A binder at this site has to satisfy the backbone hydrogen-bonding groups of an exposed strand, cover the nonpolar side chains on the helices beside it, and accommodate a scattering of acids and bases. The target is a DUF2442 domain-containing protein from the PVC group, and the binder is a 78-residue miniprotein. All structures here are models, and all effects on binding are computed from them rather than measured.

Target sequence: METKGLKIVACKALPNYHIWIRFDDGLEGEVDLNHLVGKGIFEAWNSIDFFNDVQIDPRSDTVAWGDDIDLDAYVPRQKIEAKKKPNC

Starting binder: MRKYRVRGVAKSKRRTMRAVRLILNELGLSDEEFDTLVMYRYKGKHYAEMVVSEDKVERAVRIFRNYGVNATAELIPQ

Predicted complex (target, then binder):
Amino acid sequence: METKGLKIVACKALPNYHIWIRFDDGLEGEVDLNHLVGKGIFEAWNSIDFFNDVQIDPRSDTVAWGDDIDLDAYVPRQKIEAKKKPNC
Amino acid sequence: MRKYRVRGVAKSKRRTMRAVRLILNELGLSDEEFDTLVMYRYKGKHYAEMVVSEDKVERAVRIFRNYGVNATAELIPQ
């Protein structure tokens, strides 16, 4: 199944537990991850250096922290698209 | 107004993703509830979590279960 527009090709950590990401079709935006900080597996982000070391996992084409945490690209894409809609 | 954290977990990315898509289409999540939604992979399992109002919990859990995703709900303390 093709996952057009769901491959994340670039990412960067931003202040206040945000990340910037760009998809393979050129869509890009910021994603707010504050609501996850300190909860369950995301306790790892309590180390800001660990959070800032976000990278693209080439096997999944998603953002990842270390070996153990990958975010799925579908939900972040939906959030970015929702922010860009002109009717709200 | 009670809020619950609903968490689904399965080995299958596809089942988890399909459940989340149906939840988004059927439950009418508020913007606040949608903002809490996250999907992630951790140690070989695929997770989906969201914080929803009490009246949506049973439907969310049922949708996960219908796709073979293990689901739990935990009350969020005020």
């Amino acid at each position: 199944m093709e996952t057009k527009g769901l491959k994340i090709v670039a990412c960067k950590a931003l202040p206040n537990y945000h990340i910037w990401i760009r998809f393979d079709d050129g869509l890009e935006g910021e994603v707010d991850l504050n609501h996850l900080v300190g909860k369950g597996i995301f306790e790892a982000w309590n180390s800001i250096d660990f959070f800032n070391d976000v990278q693209i996992d080439p096997r999944s084409d998603t953002v990842a922290w270390g070996d153990d945490i990958d975010l799925d690209a579908y939900v972040p894409r939906q959030k970015i698209e929702a922010k860009k809609k002109p009717n709200c | 107004m009670r809020k619950y954290r609903v968490r689904g977990v399965a080995k299958s990315k596809r089942r988890t993703m399909r459940a989340v898509r149906l939840i988004l289409n059927e439950l009418g999540l508020s913007d606040e509830e949608f903002d809490t939604l996250v999907m992630y992979r951790y140690k070989g399992k695929h997770y989906a979590e969201m914080v929803v109002s009490e009246d949506k919990v049973e439907r969310a859990v049922r949708i996960f279960r219908n796709y073979g995703v293990n689901a739990t709900a935990e009350l969020i303390p005020q």

In the starting model, M39 and R41 on the binder's second strand pair backbone to backbone with target D72 and D70. Between them, binder Y40 rests against target I41, F42 and L71. The binder's first helix lies over target Y74, and its second meets target Q78 and K79. Each step mutates the template, meaning the best design so far, and is judged against it. Mutations are kept only when they come out ahead.

## Step 1: V38I

V38I, on the binder's second strand, leaves predicted binding essentially unchanged. Isoleucine keeps valine's contact with target L36, and its extra carbon extends the reach to L71. That added contact brings no clear benefit, so valine stays.

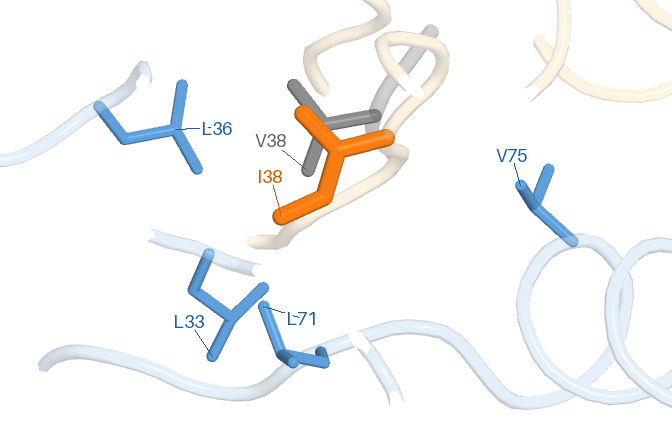
V38I among target L33, L36, L71 and V75, with the old side chain gray, the new one orange and target residues blue. Here and below, any dashes link polar atoms that lie close in one sampled model; the text counts only contacts that most of the models share.

## Step 2: F34Y, T36N, Y40R

With F34Y, T36N and Y40R, predicted affinity is far lower. The binder can no longer be placed reliably, so its new contacts are unknown. Putting a charge where binder Y40 meets nonpolar target I41, F42 and L71 is a plausible cause, though either companion mutation could contribute.

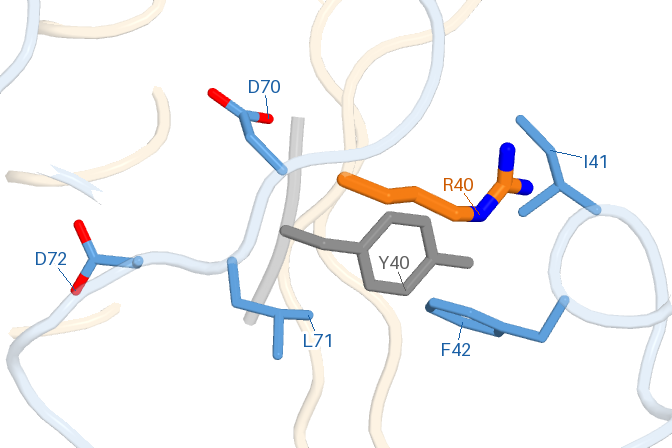
Y40R with target I41, F42 and L71.

## Step 3: R5D, D35Y, L37M

R5D, D35Y and L37M together come out ahead in the prediction. On the binder's first strand, D5 turns a like-charge encounter with target K39 into a salt bridge. On its second helix, Y35 adds a hydrogen bond to target D32 and packing against D32 and H35. Binder loop residue M37 touches target V75 as leucine does, and both 35 and 37 keep their backbone hydrogen bonds to target K79. All three enter the template, their separate contributions unknown.

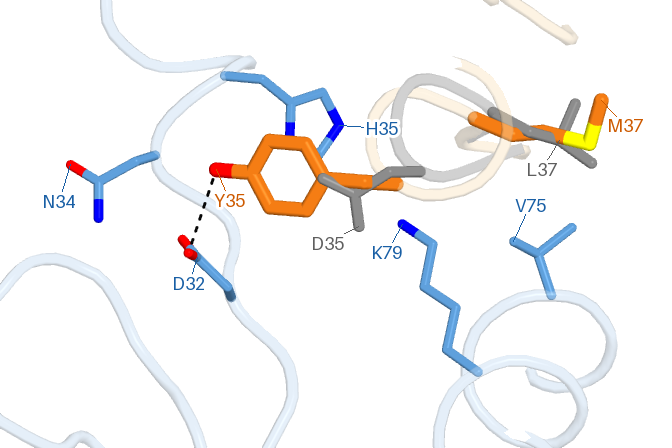
D35Y and L37M with target D32, H35, V75 and K79.

## Step 4: D5W, Y35H, M39Y

Combining D5W, Y35H and M39Y is predicted to be harmful. Tryptophan lies against target K39 but cannot form the salt bridge, and histidine loses the hydrogen bond to target D32. Binder Y39 maintains strand pairing but gives up target V75. These losses seem to outweigh a new backbone hydrogen bond to target H35.

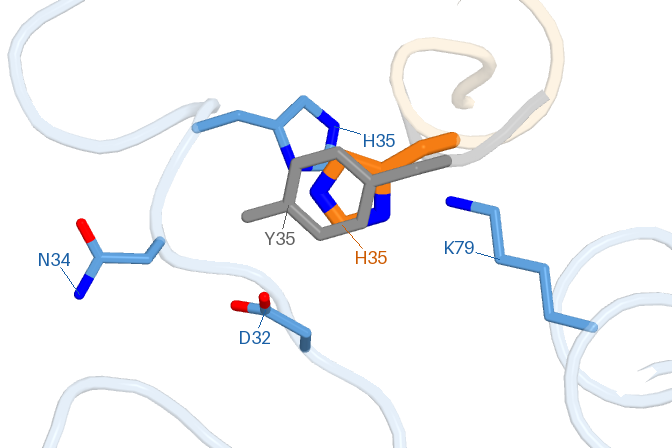
Binder Y35H beside target D32, H35 and K79.

## Step 5: R21W

R21W, on the binder's first helix, is predicted to be harmless but no help. The side chain trades contact with target Y74 for contact with target M1, perhaps an even exchange. The template keeps arginine.

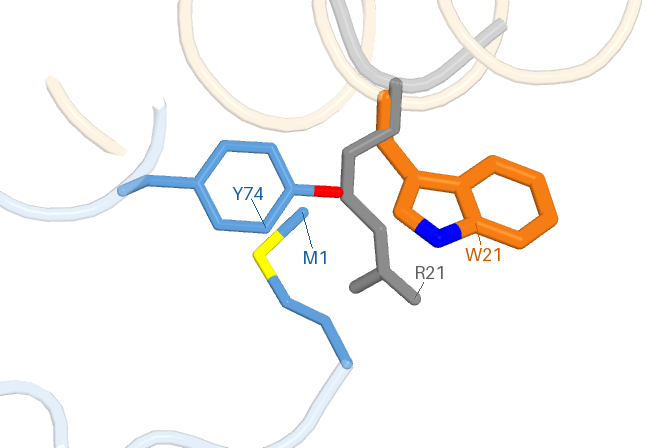
R21W with target M1 and Y74.

## Step 6: Y35N, M37S, Y42R

Y35N, M37S and Y42R reduce predicted binding. The smaller polar residues at binder 35 and 37 retain backbone hydrogen bonds to target K79 but stop packing against target D32, H35 and V75. Binder R42 keeps target I41 and loses D68, forming no salt bridge despite the opposite charge. Lost packing is a likely explanation.

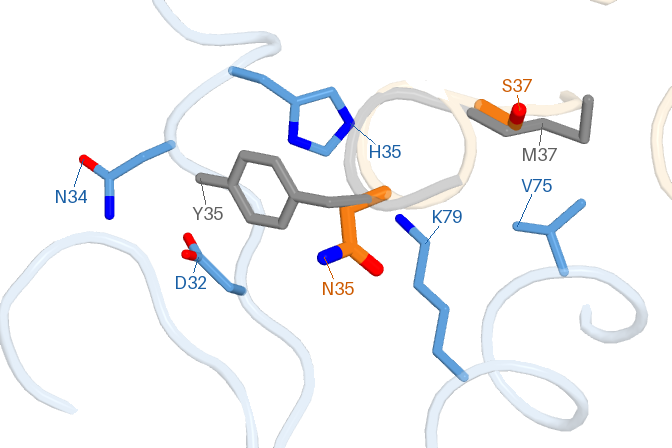
Y35N and M37S with target D32, H35, V75 and K79.

## Step 7: V20R, T36Y, R41N

The design with V20R, T36Y and R41N falls far behind in the prediction. No trustworthy bound arrangement emerges, leaving only the old contacts to reason from. Asparagine cannot reproduce binder R41's salt bridge to target D70, while the larger residues at binder 20 and 36 might crowd target V75 and H35.

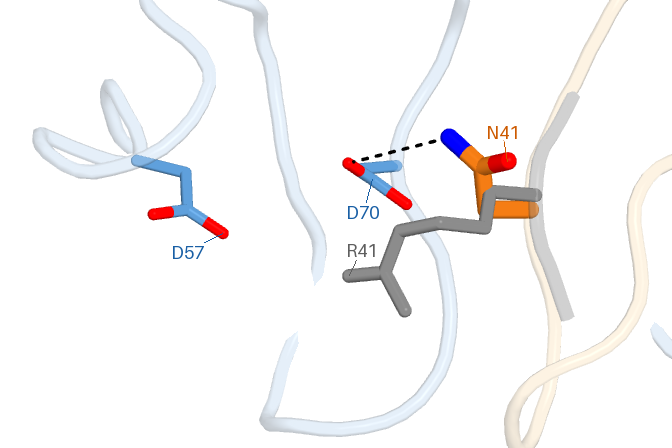
R41N with target D57 and D70.

## Step 8: F34M, T36V, R41K

Predicted affinity is lower with F34M, T36V and R41K. Methionine only grazes target Q78 and K79, where phenylalanine packs, and valine rests on target H35. Lysine preserves the charge and backbone pairing at binder 41, yet loses the salt bridge and packing with target D70, suggesting that arginine's reach and forked tip matter. The bridge from binder D5 to target K39 also disappears.

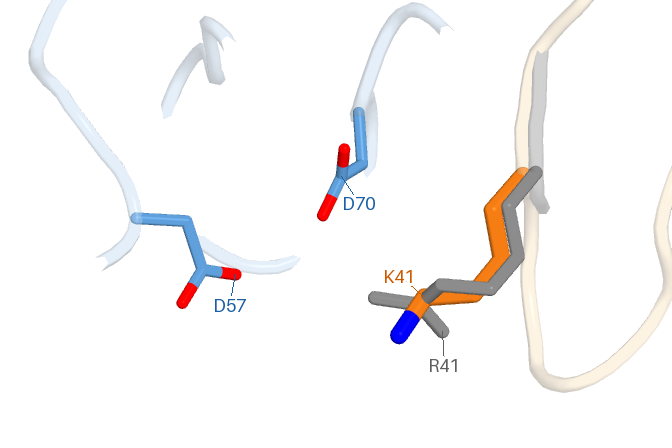
R41K with target D57 and D70.

## Step 9: D5W, F34H, M37D

D5W, F34H and M37D are predicted to be very harmful as a set. The salt bridge to target K39 goes, binder H34 finds no lasting partner, and binder Y35 leaves target D32 and H35. Aspartate at binder 37 loses target V75, as might be expected of a short, charged group facing a hydrocarbon.

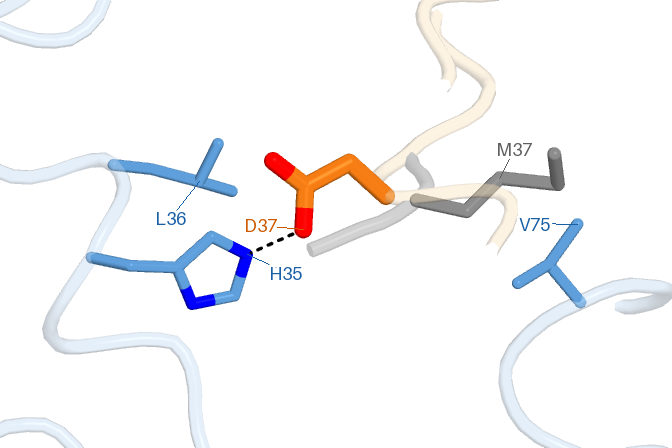
M37D with target H35, L36 and V75.

## Step 10: L24M

Predicted binding is about the same with L24M, on the binder's first helix. Methionine settles against target Y74 and Q78, which leucine only brushes, but binder M37 loses target V75. The effects may cancel, and the mutation is not kept.

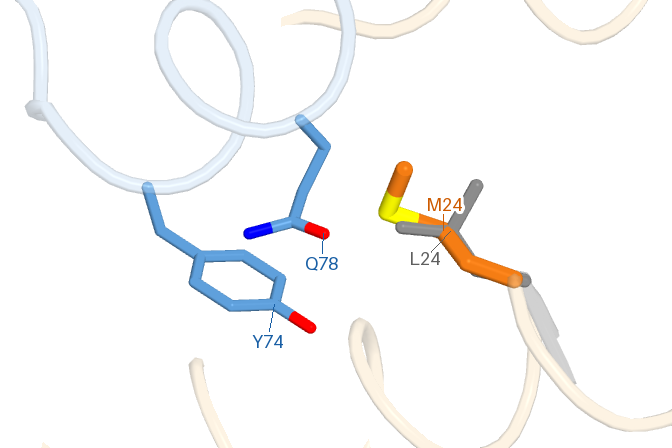
L24M with target Y74 and Q78.

## Step 11: M17I, Y35I, V38L

M17I, Y35I and V38L come out behind in the prediction. Binder L38 adds contacts with target F42 and L71, but binder I17 shifts from target Y74 to D72, and binder I35 loses target D32 and H35. The salt bridge to target K39 also breaks. More central packing apparently cannot repay these losses.

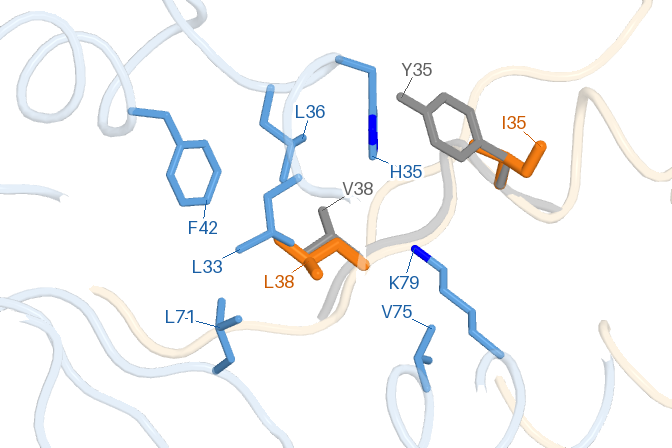
Y35I and V38L with target H35, L36, F42, L71 and K79.

## Step 12: M17I, Y35T, Y40I

With M17I, Y35T and Y40I, predicted binding is reduced. Binder I40 retains tyrosine's nonpolar partners and adds target D70, so the trouble may lie elsewhere. Binder I17 again leaves target Y74, and binder T35 keeps only the backbone hydrogen bond to target K79.

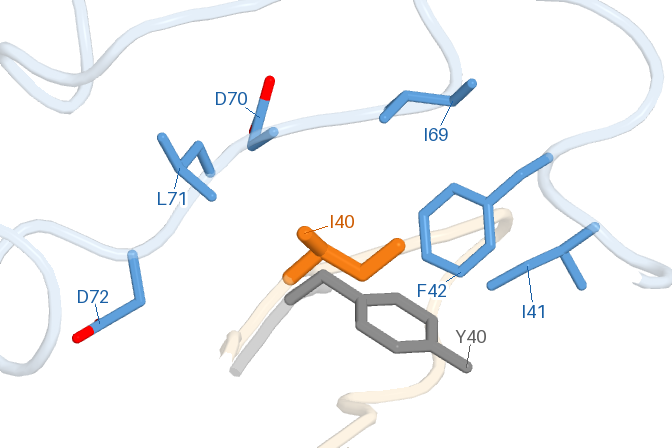
Y40I with target I41, F42, D70 and L71.

## Step 13: M17Y, L24F

The pair M17Y and L24F is predicted to be helpful. Tyrosine preserves the contact with target Y74, while phenylalanine lies against target Y74, V75 and Q78, a surface that leucine scarcely reaches. Broad aromatic rings on the first helix probably cover this patch more fully. Both join the template.

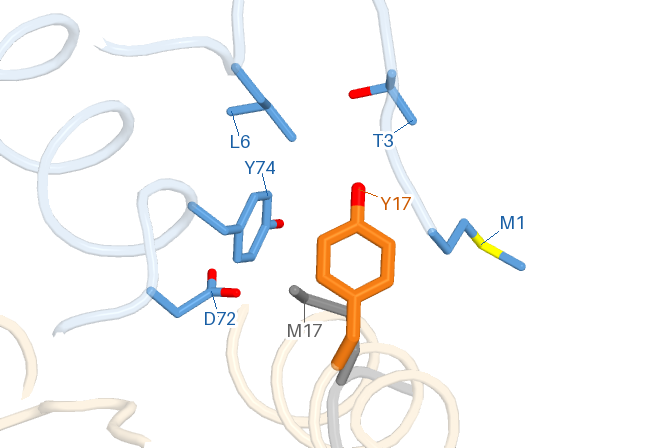
M17Y with target M1, D72 and Y74.

## Step 14: V20W, T36V

V20W with T36V gives much lower predicted affinity. Tryptophan adds target V75 to the existing Y74 contact, and binder V36 packs against target H35. However, binder F24 loses target V75 and Q78, and binder K13 loses its salt bridge to target D72. The bulky indole may gain its contacts at its neighbours' expense.

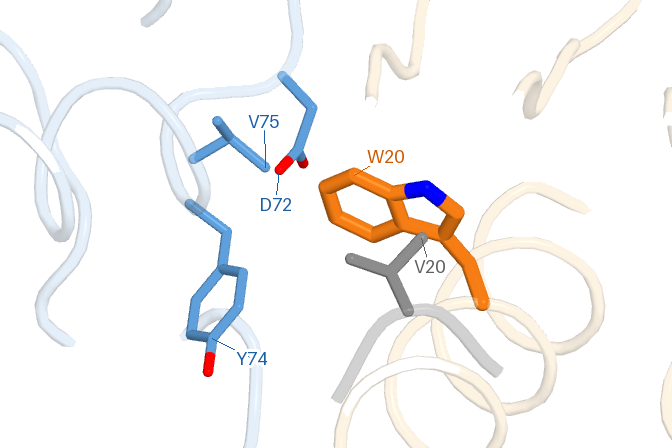
V20W with target D72, Y74 and V75.

## Step 15: T36S

T36S, on the binder's second helix, improves predicted binding. Serine makes a backbone hydrogen bond to target H35, which threonine hardly contacts in this template, and binder Y35 gains target K83. Threonine makes the same bond in an earlier template, so removing its methyl group may simply ease the fit. Serine is carried forward.

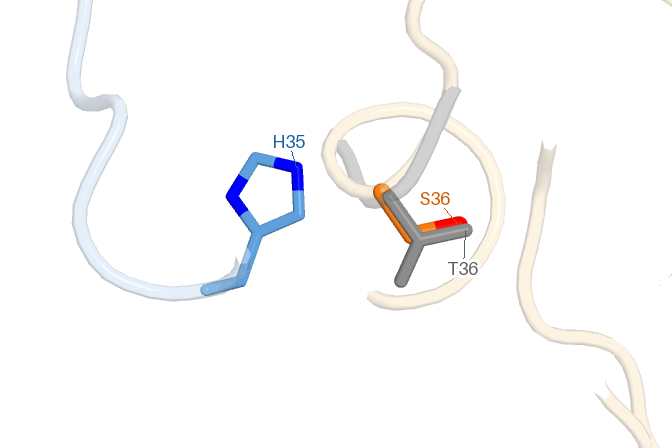
T36S beside target H35.

## Step 16: V20M, S36H

Predicted binding is greatly reduced by V20M and S36H. Methionine loses target Y74, and histidine loses the backbone hydrogen bond to target H35. Binder F24 and F34 let go of target V75 and A82, respectively, while binder Y35 trades packing on target K79 for D32 and H35. Extra bulk at either mutated position may unsettle the helices.

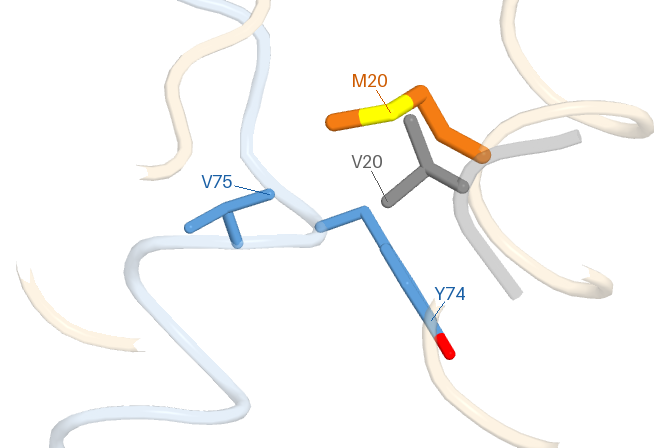
V20M with target Y74 and V75.

## Step 17: K11E, K13E, N25K

Predicted affinity is higher with K11E, K13E and N25K. The contacts do not explain this well. Binder 11, in a loop, and 25, on the first helix, have no consistent target partner before or after. Binder E13 gains target M1 but replaces a salt bridge to target D72 with a close approach of like charges. All three are kept.

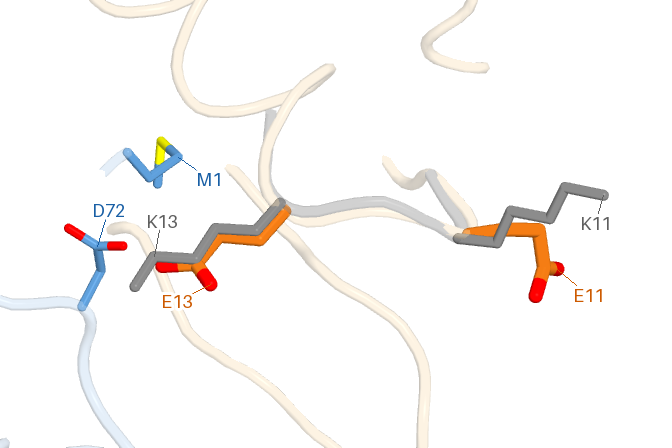
K13E and K11E with target M1 and D72.

## Step 18: E13F, Y42K

E13F and Y42K come out far behind in the prediction. Phenylalanine removes the like-charge pairing, leaving target M1 to lie against D72. Binder K42 keeps target I41 but loses D68, as arginine does in step 6. This hints that the tyrosine ring is useful, though the contacts hardly explain so large a drop.

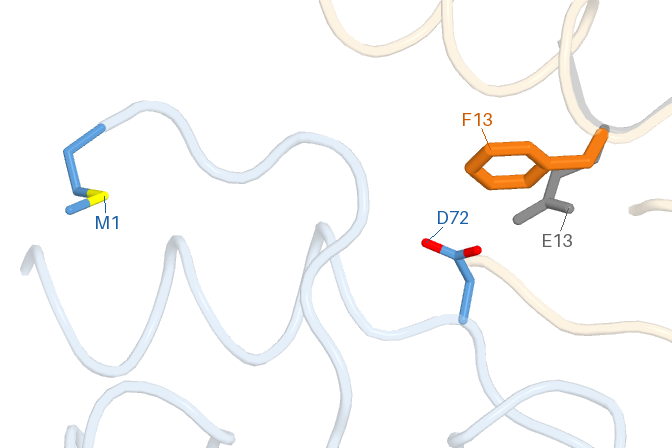
E13F with target M1 and D72.

## The resulting design

The best design is the template from step 17, which comes out far ahead of the start in the prediction. It carries R5D, K11E, K13E, M17Y, L24F, N25K, D35Y, T36S and L37M, and its interface is modelled with confidence.

Final binder: MRKYDVRGVAESERRTYRAVRLIFKELGLSDEEFYSMVMYRYKGKHYAEMVVSEDKVERAVRIFRNYGVNATAELIPQ

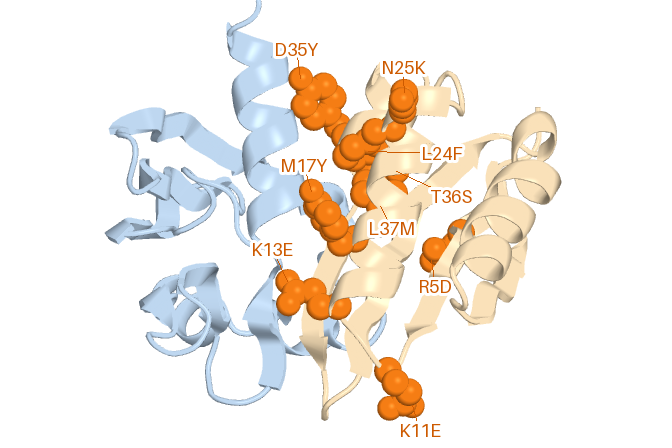
The final complex, with the target pale blue, the binder pale orange and side chains that differ from the start as orange spheres.

## What this target wants

The predictions favor keeping the binder's second strand, with M39 and R41 paired to the target backbone. They favor nonpolar surface at binder 38 to 40, facing target L36, I41, F42, L71 and V75. Arginine suits binder 41, where it ends up bridging to target D57 and D70, and tyrosine suits binder 42.

Around that strand, the favored designs place aromatic rings at binder 17 and 24 over target Y74, and at binder 34 and 35 along the target helix from Q78 to K83. They also have methionine at binder 37 against target V75, an acid at binder 5 that can pair with target K39, and small residues at binder 20 and 36. Only serine at 36 shows its benefit in isolation.

The predictions disfavor designs that enlarge binder 20 or 36, remove the tyrosine at 35, replace R41, or put charge at 37, 40 or 42, although each warning comes from mutations made in groups. They give little reward for a new contact that costs an existing one.